# Mutating a minibinder against a DUF2917 protein

The starting design is a 70-residue minibinder that lays its strands and a helix against the DUF2917 domain-containing protein of Chitinimonas taiwanensis. All structures and binding outcomes here are computed predictions; none comes from an assay.

Target: MQQSYRLSKESLLTLPTRAGSCIAVESGVIWFTAAGADIVLGRGHSYQLAQDEALLIQALADTHFSLRSEARTPNLPLRLANLFGRNKLLSH

Starting binder: MLEEYVYLLSDGRATLKRRREFASLAAARRAARRVAQRVIRLLGLREVIYEIEDPGGRRVRFRFRPRRAQ

Backbone model:
Amino acid sequence: MQQSYRLSKESLLTLPTRAGSCIAVESGVIWFTAAGADIVLGRGHSYQLAQDEALLIQALADTHFSLRSEARTPNLPLRLANLFGRNKLLSH
Amino acid sequence: MLEEYVYLLSDGRATLKRRREFASLAAARRAARRVAQRVIRLLGLREVIYEIEDPGGRRVRFRFRPRRAQ
């Protein structure tokens, strides 16, 4: 699954991400921290995330970037509190 | 052992703030230098100022410029 984001210069976005996801910059420049490392990406560059985390992304210029997420395990159960969770997917 | 440090990035027009945890001021400075070098290159900036503030409010400032034209 891929989602696109547009940020104006100096704006911030908190973006939940999963390990294996890839951020790719189409235009502009972003700065974020992932797994304790500072990452600065410009146009034509991408970065694969090593762990699940919520990124705080700062745009250093007007920026267009995408996030391609890895498919999650379809049957990864939530805790027992969601034993009934499969019912939302019954009709397929 | 890990302490929260606040980065302030200034390009003469805007100050961007980011919080990070580092084992020491020296580690924070090394990370700031890497970011500054990248930002200067990507944005064509003449100067980047980092100010690092530790949890006790102590501030240290670093100034980075692009390498001079040869």

On the binder's second strand, Leu16 rests against target Glu10 and Leu60. Binder Arg18 hydrogen-bonds to target Gln58 and the backbone of Trp31 and Leu56, while binder Arg20 forms a salt bridge with target Asp38. The helix covers target Val29, Val40 and Leu60. Every mutation is made in the binder, on the running best.

## Phenylalanine in place of Leu9

Does phenylalanine in place of Leu9 weaken or strengthen binding? Neither; predicted binding is about steady. Leu9, on the first strand, has no consistent target contact here. The ring reaches target Leu60 without evident benefit, and leucine stays.

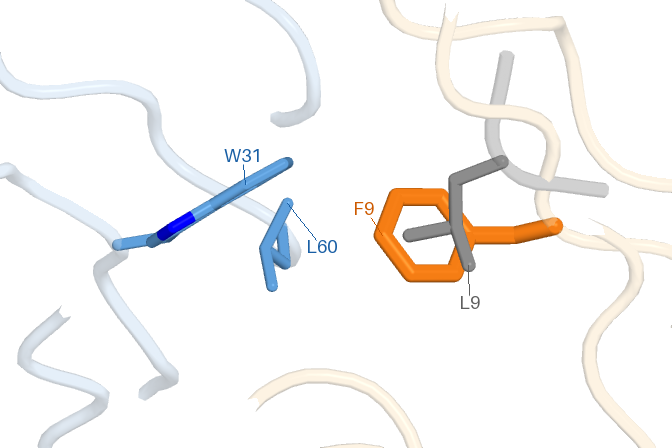
Phenylalanine in place of Leu9 near target Trp31 and Leu60, with the old binder overlaid on the new pose (old side chain gray, new orange, target blue). Throughout, dashed lines are the polar contacts of just the one model drawn; some don't hold up in repeat predictions, and the text doesn't count them.

## Alanine in place of Arg18

Is alanine in place of Arg18 an improvement over the running best? No, it is a predicted step backward, with no reliable pose. A methyl group cannot reproduce arginine's hydrogen bonds or its contact with target Trp31, Phe32 and Gln58, which probably explains the loss.

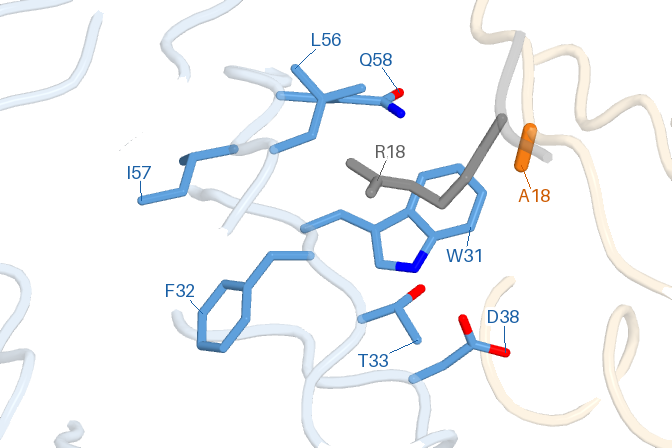
Alanine in place of Arg18, with target Trp31, Leu56 and Gln58.

## Phenylalanine in place of Leu16

Does phenylalanine in place of Leu16 compromise binding? It doesn't; it greatly strengthens predicted binding. The ring keeps leucine's contacts with target Glu10 and Leu60 and adds Lys9 and Gln58, while binder Asp11 gains a salt bridge to target Lys9. A broad, flat side chain seems to fill this patch better. This design becomes the running best.

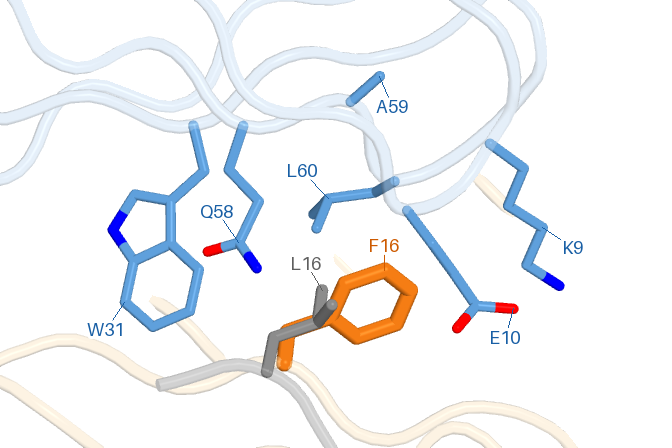
Phenylalanine in place of Leu16, with target Lys9, Glu10, Gln58 and Leu60.

## Tyrosine in place of Leu42, methionine in place of Tyr50

With tyrosine in place of Leu42 and methionine in place of Tyr50, does the design lose or gain affinity? It gains predicted affinity. On the helix, Tyr42 retains contact with target Val29, Val40 and Gly42 and extends to Leu41 and His45. On the third strand, Met50 gives up tyrosine's contact with target Trp31. The wider helix contact may be responsible, but neither mutation is tested alone. Both carry forward.

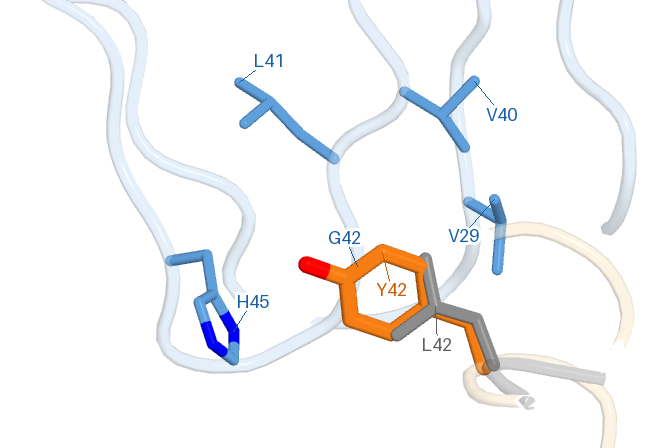
Tyrosine in place of Leu42, with target Val29, Val40, Leu41, Gly42 and His45.

## Threonine in place of Phe16, asparagine in place of Phe22

Do threonine in place of Phe16 and asparagine in place of Phe22 help or harm? They harm predicted binding badly, leaving the pose uncertain. Threonine is probably too small for Phe16's patch. Phe22 only grazes target Asp38, but its loss from the second strand may also matter.

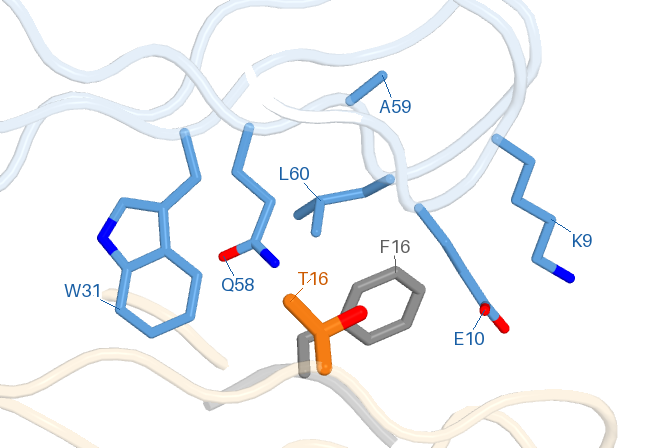
Threonine in place of Phe16, with target Lys9, Glu10, Gln58 and Leu60.

## Threonine in place of Arg18, methionine in place of Leu43

Do threonine in place of Arg18 and methionine in place of Leu43 weaken or strengthen binding? They weaken it sharply in the prediction. Thr18 still touches target Trp31 but loses the backbone hydrogen bonds. Met43, on the helix, keeps target Val29 and adds Leu60. The missing bonds are a likely cause, though the pair cannot be separated.

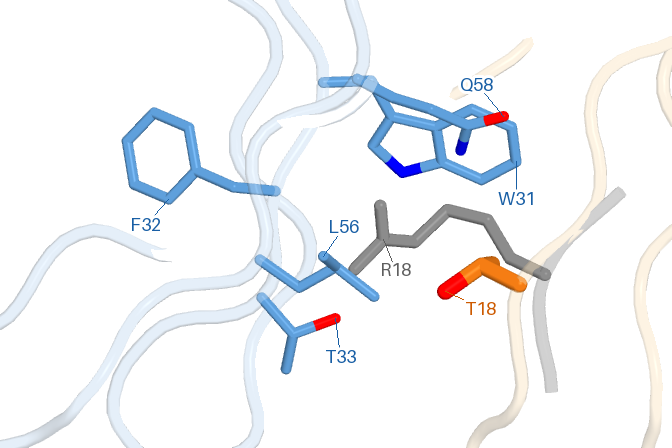
Threonine in place of Arg18, with target Trp31, Leu56 and Gln58.

## Histidine in place of Ala14

Is histidine in place of Ala14 an improvement? No, it is modelled as a step backward. This loop alanine sits against target Glu10. Histidine adds a hydrogen bond to that residue and touches target Lys9, so the contacts do not explain the decline.

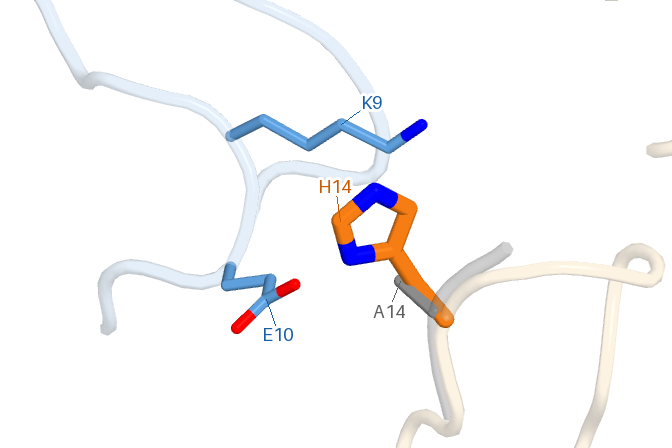
Histidine in place of Ala14, with target Lys9 and Glu10.

## Glycine in place of Arg18, tyrosine in place of Arg20

Do glycine in place of Arg18 and tyrosine in place of Arg20 compromise binding? Yes, predicted binding suffers severely, and no dependable pose emerges. Glycine has no side chain to reach the target backbone, and tyrosine has no positive charge to pair with target Asp38. Either could contribute.

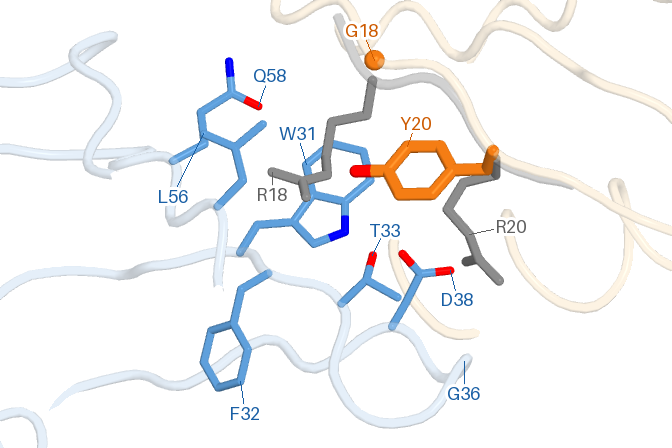
Glycine in place of Arg18 and tyrosine in place of Arg20, overlaid on the earlier pose near target Trp31, Asp38 and Leu56.

## Tryptophan in place of Ala14, glutamine in place of Arg20

With tryptophan in place of Ala14 and glutamine in place of Arg20, is affinity lost or gained? Much is lost, by prediction. Despite its bulk, Trp14 only brushes target Lys9 and Glu10. Neutral Gln20 hydrogen-bonds to target Asp38 but loses the salt bridge and the bond to the target's Gly36 backbone. Binder Asp11 also loses its salt bridge, so weaker charge pairing may be involved.

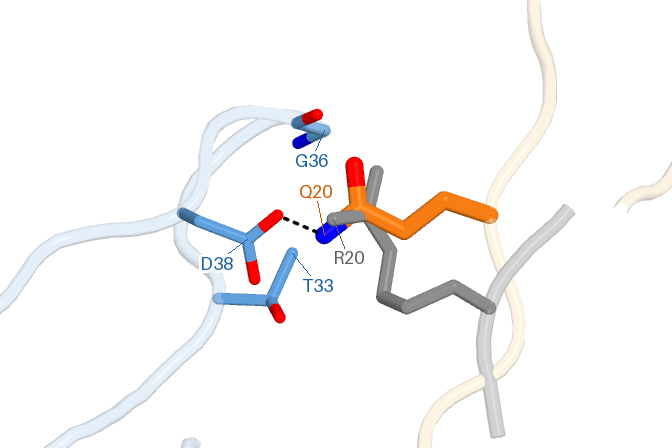
Glutamine in place of Arg20, with target Thr33, Gly36 and Asp38.

## Leucine in place of Phe16

Does leucine in place of Phe16 help or harm? It greatly harms predicted binding. The restored leucine touches target Gln58 but lets go of Lys9, Glu10 and Leu60. This single reversal supports the inference that the ring's breadth matters.

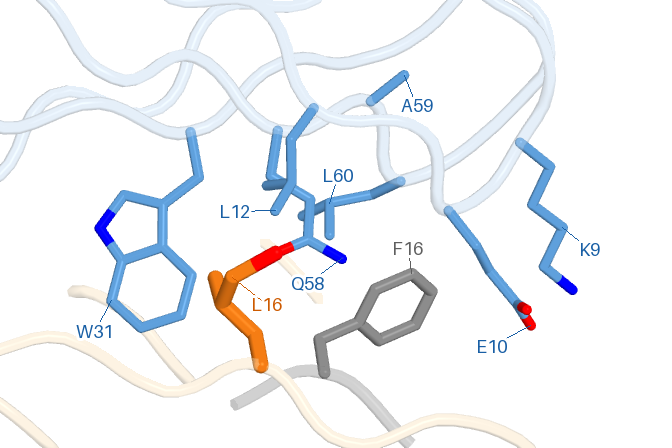
Leucine in place of Phe16, with target Lys9, Glu10, Gln58 and Leu60.

## Phenylalanine in place of Val39

Does phenylalanine in place of Val39 weaken or strengthen binding? It weakens computed binding considerably. Both side chains reach from the helix to target Leu60, and binder Leu43 now touches target Ala61. The contacts offer no clear reason, though the ring may crowd a space suited to valine.

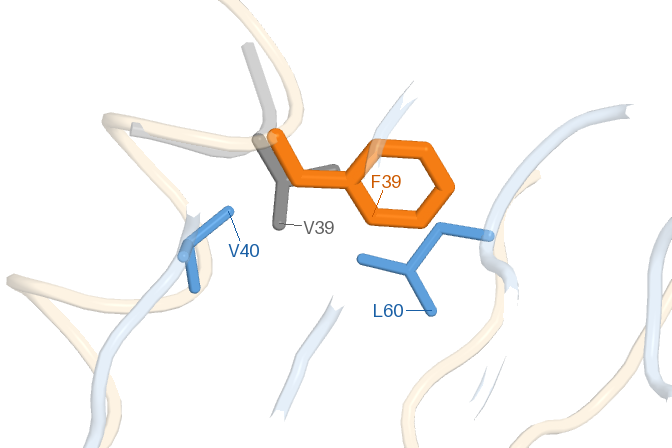
Phenylalanine in place of Val39, with target Val40 and Leu60.

## Isoleucine in place of Val6, arginine in place of Pro66

Is the design with isoleucine in place of Val6 and arginine in place of Pro66 an improvement? Yes, a predicted improvement. Neither position 6, on the first strand, nor position 66, in a loop, consistently touches the target before or after. Binder Arg18 regains contact with target Phe32, so the effect may be indirect, but its source is unresolved. Both mutations join the running best.

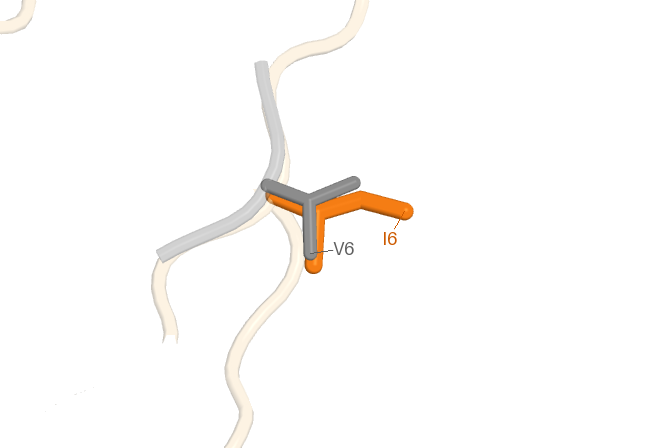
Isoleucine in place of Val6, with no target residue close enough to draw.

## Glutamate in place of Leu9, tyrosine in place of Phe16

Do glutamate in place of Leu9 and tyrosine in place of Phe16 compromise binding? Yes, heavily, according to the prediction. Leu9 by now rests against target Trp31, and glutamate loses that contact. Tyr16 trades target Lys9 for Trp31 while keeping Glu10, Gln58 and Leu60. Either the new charge or the added hydroxyl might suit this partly nonpolar surface poorly.

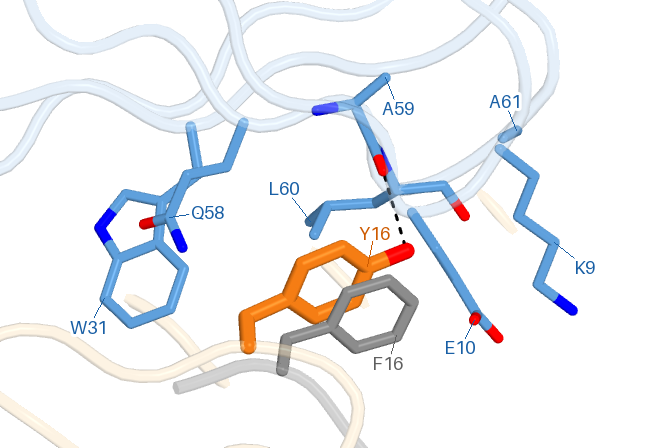
Tyrosine in place of Phe16, with target Lys9, Glu10, Trp31, Gln58 and Leu60.

## Lysine in place of Ala14, tyrosine in place of Arg18

With lysine in place of Ala14 and tyrosine in place of Arg18, does affinity fall or rise? Predicted affinity falls steeply. Lys14 adds a salt bridge to target Glu10. Tyr18 stays against target Trp31 and Phe32 and bonds to the Leu56 backbone, but swaps the Trp31 backbone bond for one to Thr33. These plausible contacts leave the drop unexplained.

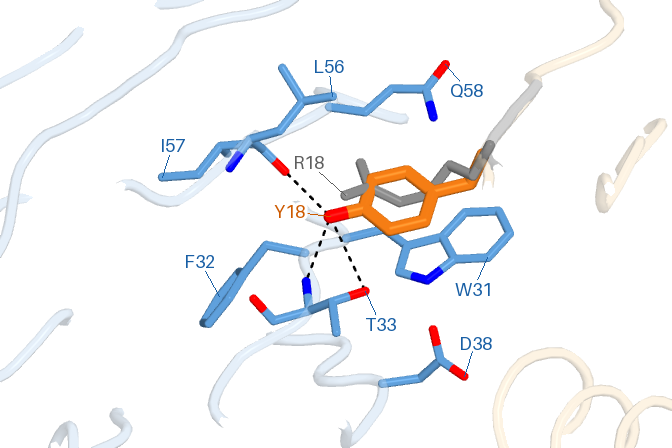
Tyrosine in place of Arg18, with target Trp31, Phe32, Thr33 and Leu56.

## Valine in place of Arg20, arginine in place of Leu43

Do valine in place of Arg20 and arginine in place of Leu43 help or harm? They do substantial harm to modelled binding. Val20 scarcely reaches target Asp38 and loses arginine's polar bonds. Arg43 keeps target Val29 and bonds to the Leu60 backbone, but brings positive charge near target Lys9. Lost attraction and new repulsion may both count.

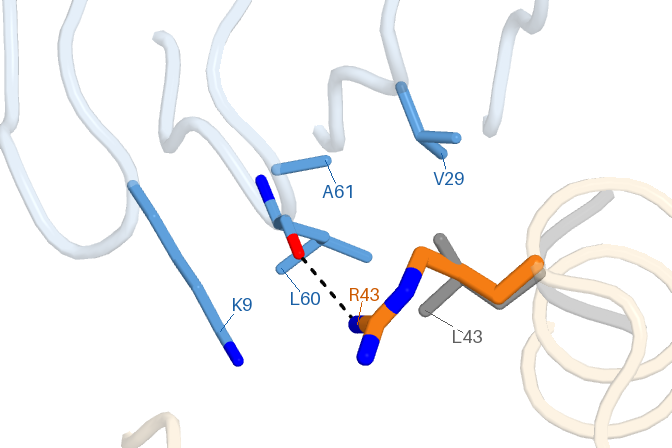
Arginine in place of Leu43, with target Lys9, Val29 and Leu60.

## Tyrosine in place of Leu9, lysine in place of Arg20

Do tyrosine in place of Leu9 and lysine in place of Arg20 weaken or strengthen binding? They weaken predicted binding markedly. Tyr9 only skims target Trp31. Lys20 preserves the bonds to target Gly36 and Asp38 but fits less closely against Asp38, and binder Val39 loses target Leu60. Keeping the charge is not enough in this pair.

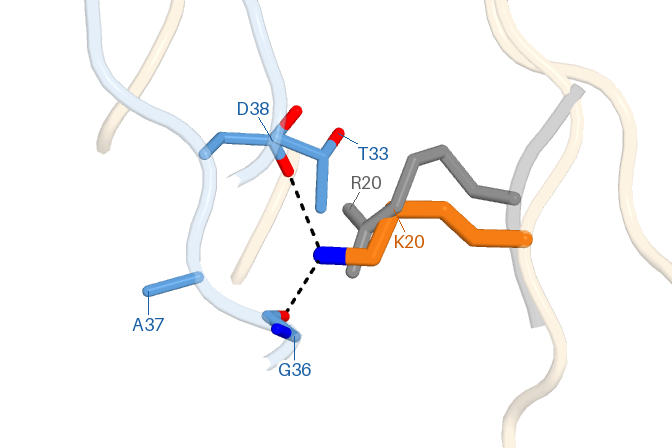
Lysine in place of Arg20, with target Gly36 and Asp38.

## Leucine in place of Ala31

Is leucine in place of Ala31 an improvement? No, it is a large predicted step backward. This helix alanine just reaches target Asp38. Leucine presses against it, while binder Tyr7 loses target Trp31. Nonpolar bulk beside a carboxylate may be unfavorable, or may displace neighbors.

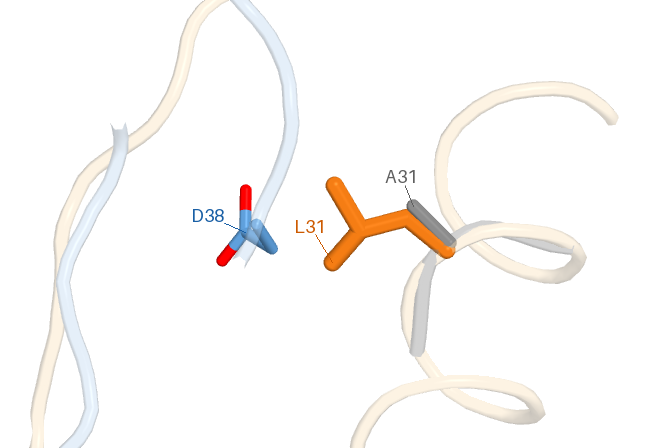
Leucine in place of Ala31 beside target Asp38, with the old binder overlaid on the new pose.

## Leucine in place of Arg18, tyrosine in place of Arg38

Do leucine in place of Arg18 and tyrosine in place of Arg38 compromise binding? Yes, predicted binding drops severely, without a trustworthy pose. Leucine's side chain cannot hydrogen-bond to the target backbone. Replacing the helix's Arg38, which lies against target Val40, may add to the loss.

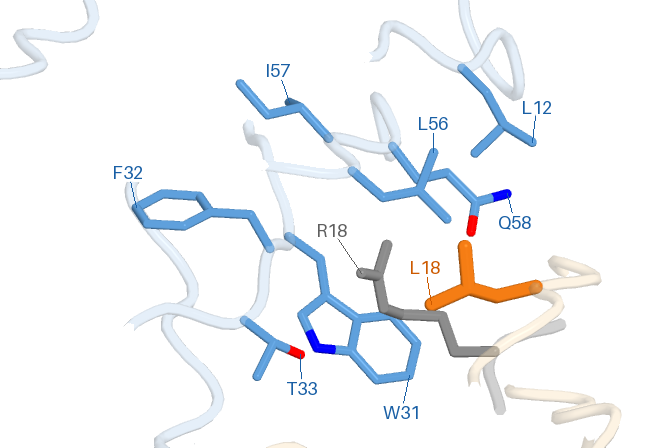
Leucine in place of Arg18, with target Trp31, Phe32 and Leu56.

## The resulting design and what the target favors

The best design overall carries Ile6, Phe16, Tyr42, Met50 and Arg66. It is predicted to bind far better than the start, with a confidently modelled interface.

Final binder: MLEEYIYLLSDGRATFKRRREFASLAAARRAARRVAQRVIRYLGLREVIMEIEDPGGRRVRFRFRRRRAQ

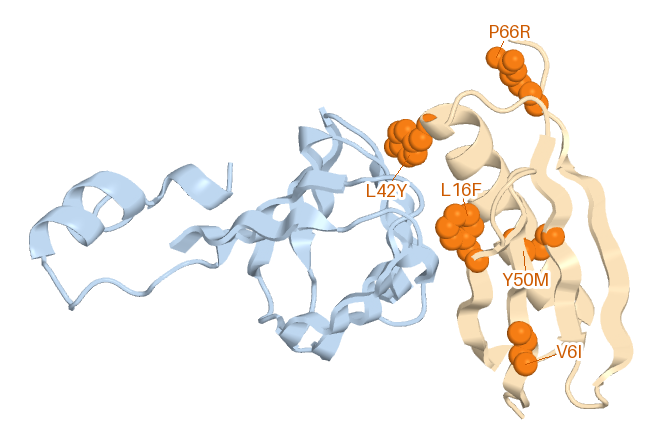
The final complex, with the target pale blue, the binder pale orange and side chains that differ from the start as orange spheres.

The predictions favor a second strand with phenylalanine at 16, spanning target Lys9, Glu10, Gln58 and Leu60, and arginine at 18, bonding to the target backbone at Trp31 and Leu56. They also favor arginine at 20, paired with target Asp38, although its replacements all come with other mutations.

Around that strand, the favored binder sets Tyr7, Leu9 and Val35 against target Trp31, and Asp11 opposite target Lys9. Its helix covers target Val29, Val40 and Leu60 with compact nonpolar Val39 and Leu43 and with Tyr42, whose benefit is seen only alongside Met50.

The predictions argue against shrinking binder positions 16 and 18, against enlarging Ala14, Ala31 or Val39, and more tentatively against positive charge at 43, near target Lys9. Extra contacts alone do not assure better predicted binding.